User: The target is a KIB1-4 beta-propeller domain-containing protein from the BOP clade.

Target sequence: MTATVMASVDTGSRASPSARMPPVLKQSALPPPPPPPPPRFRLPWGHHLPPSRLTLLYAHGFLVTATTAAAQYPPRLLLLHLFTGDQQRLPRVPTPFSRAILSADLLVVLFLPGRSTVQHCRPGDALWRVATADAPHVFDDLIFVDATLYALVGLRLATLELSESSLELSFLGGEY

Starting minibinder: DDDEDAIIQILRNVEREIKRAQRYFNAFIEEAEDDDDDDDDDEEQFQRIIRAFLQLIARYEKIKKEFQKELRRIRRRR

Computed backbone of the complex, before any changes:
């Protein structure tokens, strides 16, 4: 079973015709107008999820789903826009994870609490990338707020700057 | 100071995201109530989506509390 879920919420930069891309941190800016409201809402259940898929999280109008069948290891993730039916496929996940989060611009981040590494991927990427923070920091939890990634490290909060292969922490509230 | 102002803005952003998630959750529930199909597989997937919405809101509520604790810590140091 893959996943305990944690997610961040968006202001509409990727959601087309639906809902979605960035804004606010001001990429933003602005606030740009929020994405148009969903059209007279219909559930996209006409595109039923296969029974072998589990919902990992909801964020920003999207469900993030994964296959659970042993014949499908390593799993693939599918982003399904709940209101428009838009689908975005991601490549097979190479490394185990237990939690997932999604940014407003559809960066998926997978991690195991208590580790210093994350996997990340966007729709269109050919592969998942692994980013690691310098020892000794391990993450108890991660969440996107707006476009910014925050980590809970013990009793402290930090922002994370994610690059292709590294994570840089900046603790809030200054040095203790 | 700059740290205090930053955390206050983060808290505002979190509250906005909670309200947005609640609006989408309500829209999802209202649309689902129009569906007369009561298949067991559909019901399980429906409940999983409900749990995903509620987990999102709960995660934001939790992180809001963590930022509030940090704000109090900073204010005690001033």
């Amino acid at each position: 079973m893959t996943a305990t879920v944690m997610a961040s919420v968006d202001t509409g930069s990727r959601a087309s015709p639906s809902a979605r891309m960035p804004p606010v941190l001001k990429q933003s800016a602005l606030p740009p107008p929020p994405p148009p409201p969903p059209p007279r809402f219909r559930l996209p259940w006409g595109h039923h999820l296969p029974p072998s898929r589990l919902t990992l999280l909801y964020a920003h109008g999207f469900l993030v789903t994964a296959t659970t069948a042993a014949a499908q290891y390593p799993p693939r993730l599918l982003l399904l826009h709940l209101f428009t039916g838009d689908q975005q496929r991601l490549p097979r996940v190479p490394t185990p994870f237990s939690r997932a989060i999604l940014s407003a611009d559809l960066l998926v981040v997978l991690f195991l609490p208590g580790r210093s590494t994350v996997q990340h991927c966007r729709p269109g990427d050919a592969l998942w990338r692994v980013a690691t923070a310098d020892a000794p920091h391990v993450f108890d939890d991660l969440i996107f707020v707006d476009a910014t990634l925050y980590a809970l490290v013990g009793l402290r909060l930090a922002t994370l700057e994610l690059s292709e292969s590294s994570l840089e922490l900046s603790f809030l509230g200054g040095e203790y | 100071d700059d740290d205090e102002d930053a955390i206050i803005q983060i808290l505002r952003n979190v509250e906005r995201e909670i309200k947005r998630a609640q609006r989408y959750f309500n829209a999802f529930i209202e649309e689902a109530e129009d569906d007369d199909d009561d298949d067991d597989d559909d019901e399980e997937q429906f409940q999983r989506i409900i749990r995903a919405f509620l987990q999102l809101i709960a995660r934001y509520e939790k992180i809001k509390k963590e930022f509030q604790k940090e704000l109090r810590r900073i204010r005690r140091r001033r």

Advisor: Every structure and change in binding described here is a prediction, not a measurement.

User: What do the binder edits A6K, Q45A and F46H do in the first trial?

Advisor: Predicted affinity rises, making this the running best. On helix 2, A45 gives up glutamine's hydrogen bond to the backbone of target L49 but still packs against that residue. H46 meets target W45, whereas F46 has no steady partner. Position 6, on helix 1, lacks one before and after. The pose shifts, and binder R48 gains a hydrogen bond to target R53's backbone. The new contacts may help, but no edit can be credited alone.

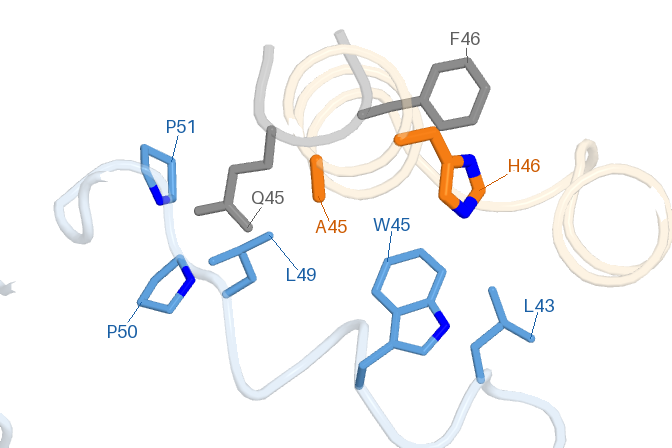
Q45A and F46H near target W45 and L49, with old side chains gray, new ones orange and target residues blue. Each close-up shows one of several predicted models, with close polar atoms joined by dashes; the description keeps to bonds found in a majority of the models.

User: What about A45Y, F53V and R73Y?

Advisor: The set is computed to be strongly unfavorable, and no reliable pose emerges. Tyrosine may crowd target L49 where alanine fits, and valine may be too short to replace F53 against target Y58 and L82. Binder R73 only grazes the target to begin with.

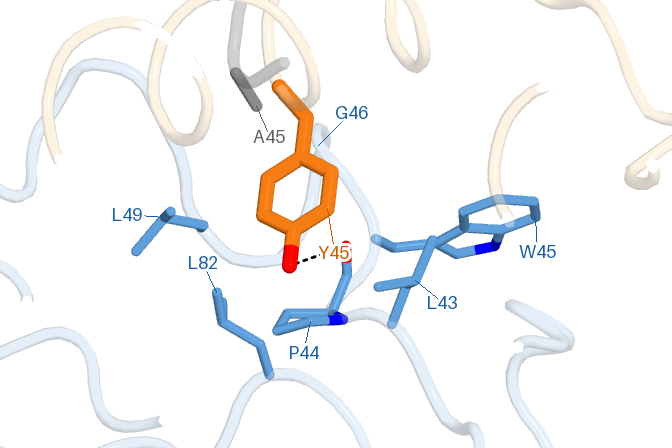
A45Y near target W45, L49 and L82.

User: And F28M, F53P and R59N?

Advisor: Predicted affinity falls sharply, leaving the binder's placement uncertain. In the running best, F28 rests on target W45 and F83, while R59 forms a salt bridge with target D141 and a hydrogen bond to the backbone of L142. Asparagine cannot supply that charge. Proline removes the aromatic ring at 53 and probably disrupts helix 2.

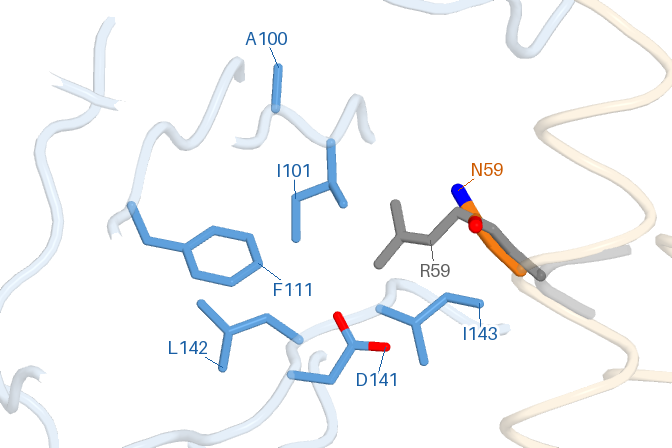
R59N near target D141, L142 and I143.

User: How do I7K, I49L and R77A fare?

Advisor: They are computed to be very unfavorable, with no dependable pose. Binder I49 nestles among target W45, L49, L63 and L82, where leucine's different branching may fit poorly. R77A also removes the side chain of a residue hydrogen-bonded to target G173's backbone. I7 has no steady target contact, though lysine there could disturb the binder's fold.

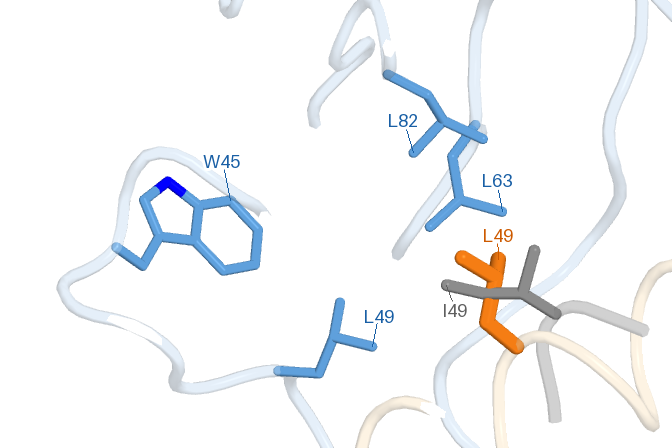
Binder I49L among target W45, L49, L63 and L82.

User: What happens with I10R, F67I and E70I?

Advisor: Predicted affinity rises, and all three join the running best. R10 lies against target L172, whereas I10 lies against Y150. I67 keeps phenylalanine's contact with target Y150 but loses L157 and L172. I70 packs on those two leucines, which glutamate only brushes, so a hydrophobic side chain plausibly suits that spot. The pose also shifts, and the edits' contributions cannot be separated.

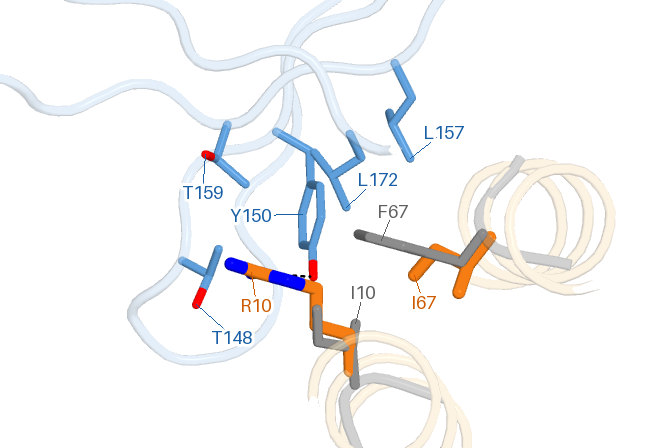
I10R and F67I near target Y150, L157 and L172.

User: What do D3L, Y24D and A27L bring?

Advisor: Predicted affinity is essentially unchanged, so the running best stays. On helix 1, L3 gains contact with target G173. Positions 24 and 27 both remain against target F83, and D24 adds a hydrogen bond to target Y58. This patch appears to accept varied side chains.

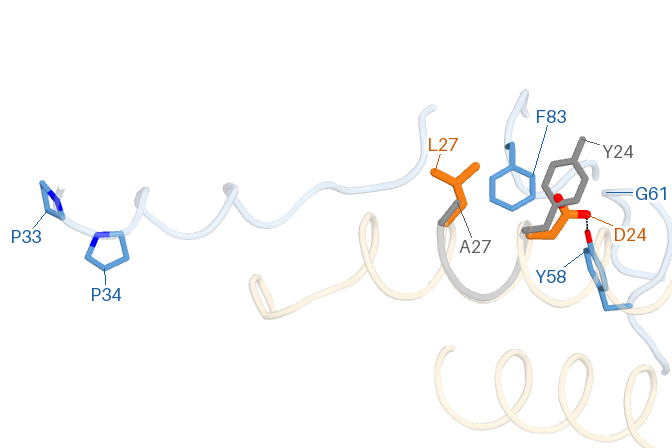
Y24D and A27L near target Y58 and F83.

User: And D3L with E44R and I63L?

Advisor: The computed effect is neutral, and none is kept. L3 again reaches target G173, while position 44 stays clear of the target. L63 retains isoleucine's contacts with target I143 and Y150 and adds L157, but neighboring binder residues 59, 62 and 67 each lose a packing contact. Gains and losses may cancel.

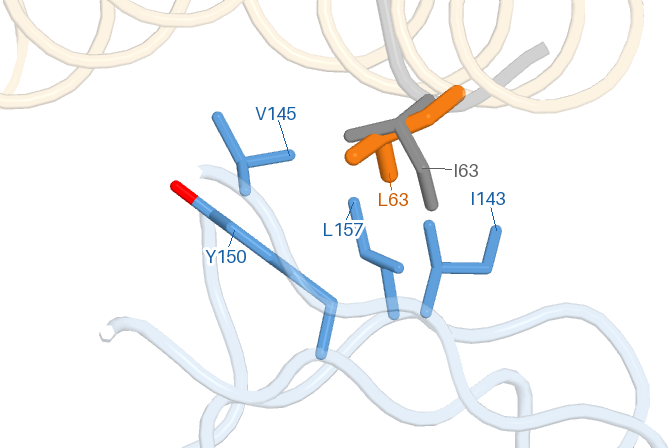
I63L near target I143, Y150 and L157.

User: What follows from R48K, R51H and Y60A?

Advisor: Predicted affinity falls steeply, and the model cannot settle on a pose. Binder Y60 covers target I143 and V145, a hydrophobic surface that alanine would probably leave bare. R48 now only skims target R53 and T55, and R51 has no steady partner, but neither edit can be excluded as a cause.

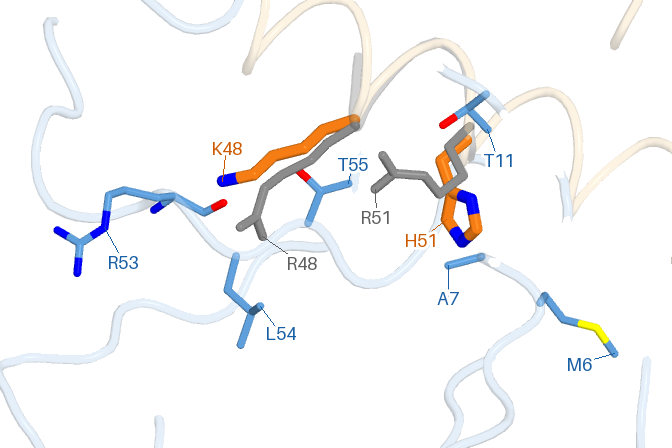
R48K and R51H near target R53 and T55.

User: How about D42N, L54F and I57M?

Advisor: This trial is computed to be strongly unfavorable. N42, in the binder's loop, just grazes target V5, and positions 54 and 57 have no steady target contact before or after. The pose shifts, moving binder I67 from target Y150 to L157, but the contacts do not explain so large a loss.

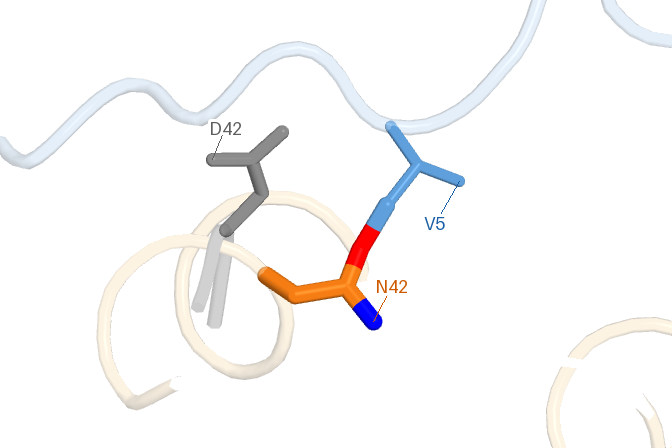
D42N near target V5.

User: What do R10A, N13F and E66W do?

Advisor: Predicted affinity falls, so they are dropped. F13 packs on target V145 and D146, where N13 only brushes V145. W66 trades target L157 for D140 and L152, plus a hydrogen bond to G154's backbone, while A10 loses target L172. In the shifted pose, binder V14 and E17 both leave target V145, so the new rings may displace useful packing.

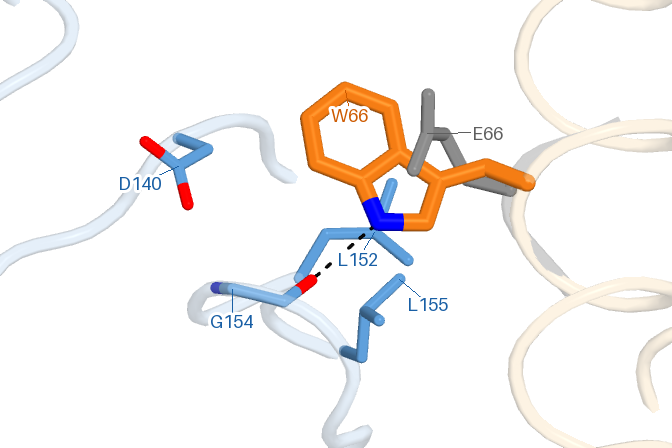
E66W near target D140, L152 and G154.

User: And E30K, R48Q and L54K?

Advisor: The set is computed to be highly unfavorable, with no trustworthy placement. Binder E30 and L54 have no steady target partners and R48 touches only lightly, so lost contacts explain little. The added lysines might disturb the binder's own helices.

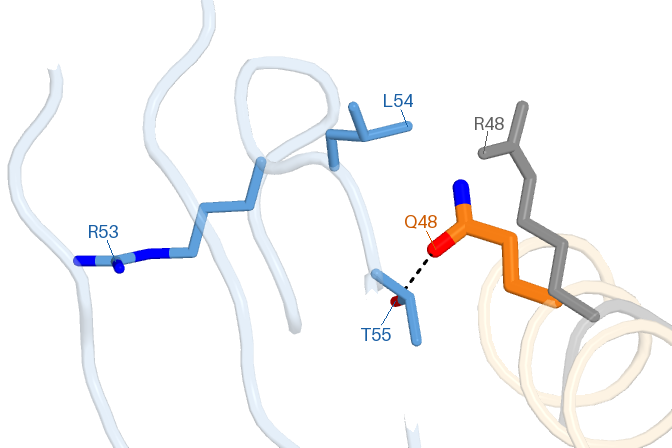
R48Q near target R53 and T55.

User: What about R10Q, Y60H and R73Q?

Advisor: Predicted affinity holds about level, leaving the running best in place. Q10 only skims target L172, and Q73 loses arginine's faint contacts. H60 keeps target V145 but loses I143, so a smaller ring seems tolerable there. New contacts from binder A45 and I49 to target W45 may compensate.

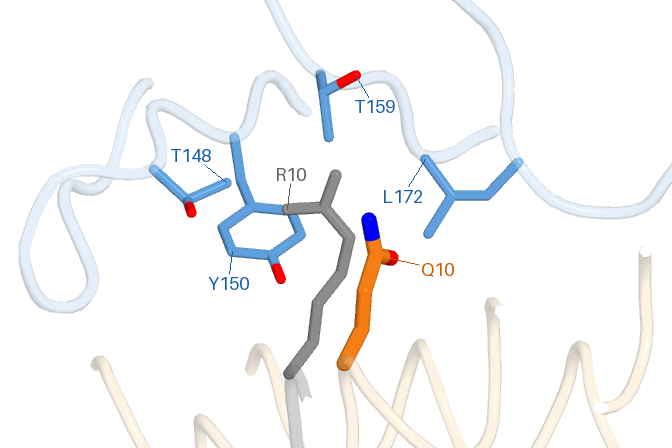
R10Q near target Y150, T159 and L172.

User: How do Y24W, D42W and L54I compare?

Advisor: They are computed to make little difference and are not carried forward. W24 extends beyond target F83 to Y58, G61 and H81. In the loop, W42 finds target L43 and W45, where aspartate has no steady partner. Position 54 remains off the interface. More contact does not necessarily raise predicted affinity.

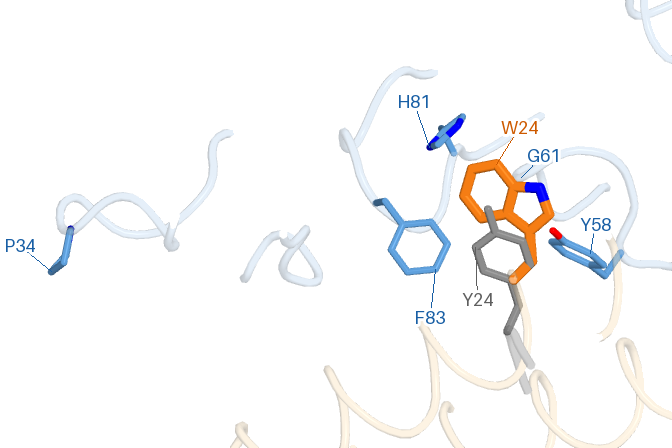
Y24W near target Y58, H81 and F83.

User: What comes of E15K, D40E and I63L?

Advisor: Predicted affinity falls a long way, and no convincing pose remains. Position 63 sits on target I143 and Y150, but leucine is tolerated there in an earlier trial. That points to the other edits or the combination, although binder E15 and D40 have no steady target contacts to explain it.

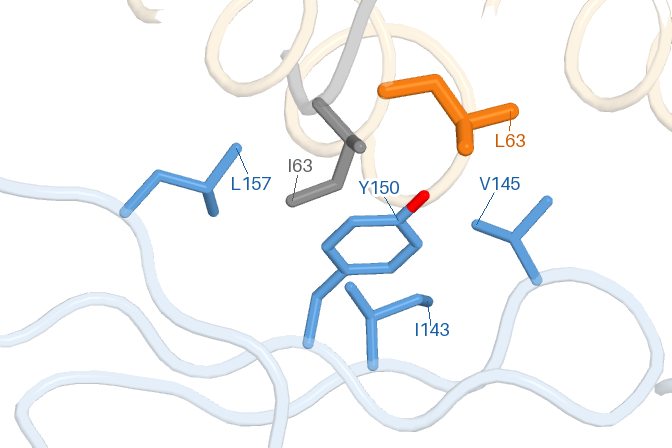
I63L near target I143, V145 and Y150.

User: And F28Y, R48F and F53R?

Advisor: The computed effect is severely unfavorable, with the pose unresolved. F53R puts a charge where phenylalanine packs on target Y58 and L82, a likely mismatch. Binder F28 has no steady contact in the running best, and R48 only slight ones, but this trial isolates none of the three.

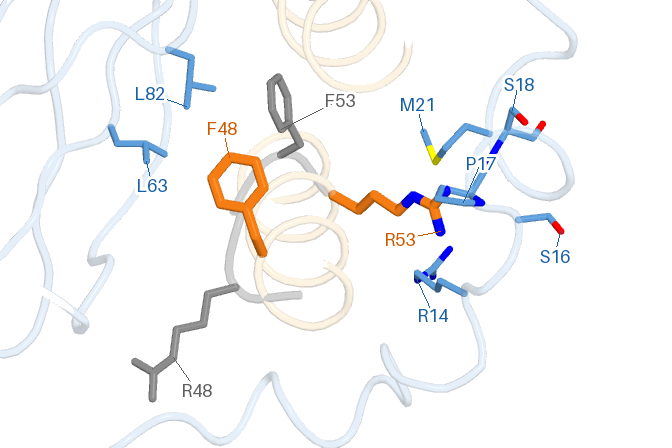
R48F and F53R near target R14, L63 and L82.

User: What about E30F, L54I and L56N?

Advisor: Predicted affinity hardly moves, so the running best stands. Binder positions 30 and 54 stay away from the target, and N56 keeps target Y58 but loses A59. Binder R59 loses its salt bridge to target D141 and its hydrogen bond to L142, yet also escapes the like charge of target R99, which may offset that.

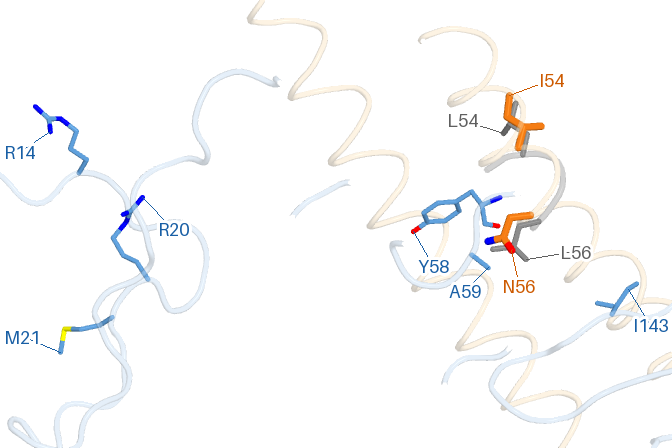
L56N and L54I near target Y58, A59 and I143.

User: Which design is best overall, and what does this target want?

Advisor: The best carries A6K, I10R, Q45A, F46H, F67I and E70I. Its predicted affinity is far above the start's, and its interface is modelled with confidence.

Final sequence: DDDEDKIIQRLRNVEREIKRAQRYFNAFIEEAEDDDDDDDDDEEAHQRIIRAFLQLIARYEKIKKEIQKILRRIRRRR

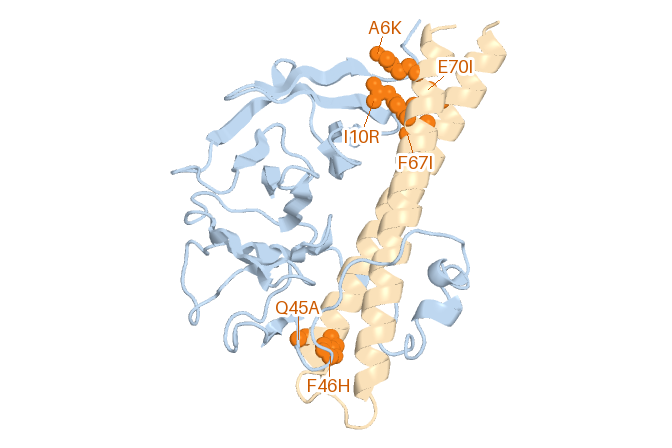
The final complex, with the target pale blue, the binder pale orange and side chains that differ from the start as orange spheres.

The predictions favor a largely hydrophobic face on helix 2. Binder I49, A52, F53 and L56 cover the target patch around Y58, L63 and L82. A ring at 60 and aliphatic side chains at 63, 67 and 70 cover target I143, V145, Y150, L157 and L172. Binder R59 pairs with target D141, though that bridge appears dispensable. Helix 1 adds V14 and E17 against target V145, and tolerant positions 24 and 27 against F83.

Because the edits come in groups, the cautions are inferences. The predictions favor keeping I49, F53 and even the lightly engaged R48, since every set replacing one fares much worse. They also argue against alanine at 60, phenylalanine or lysine at 54, and bulky additions that pull helix 1 off target V145.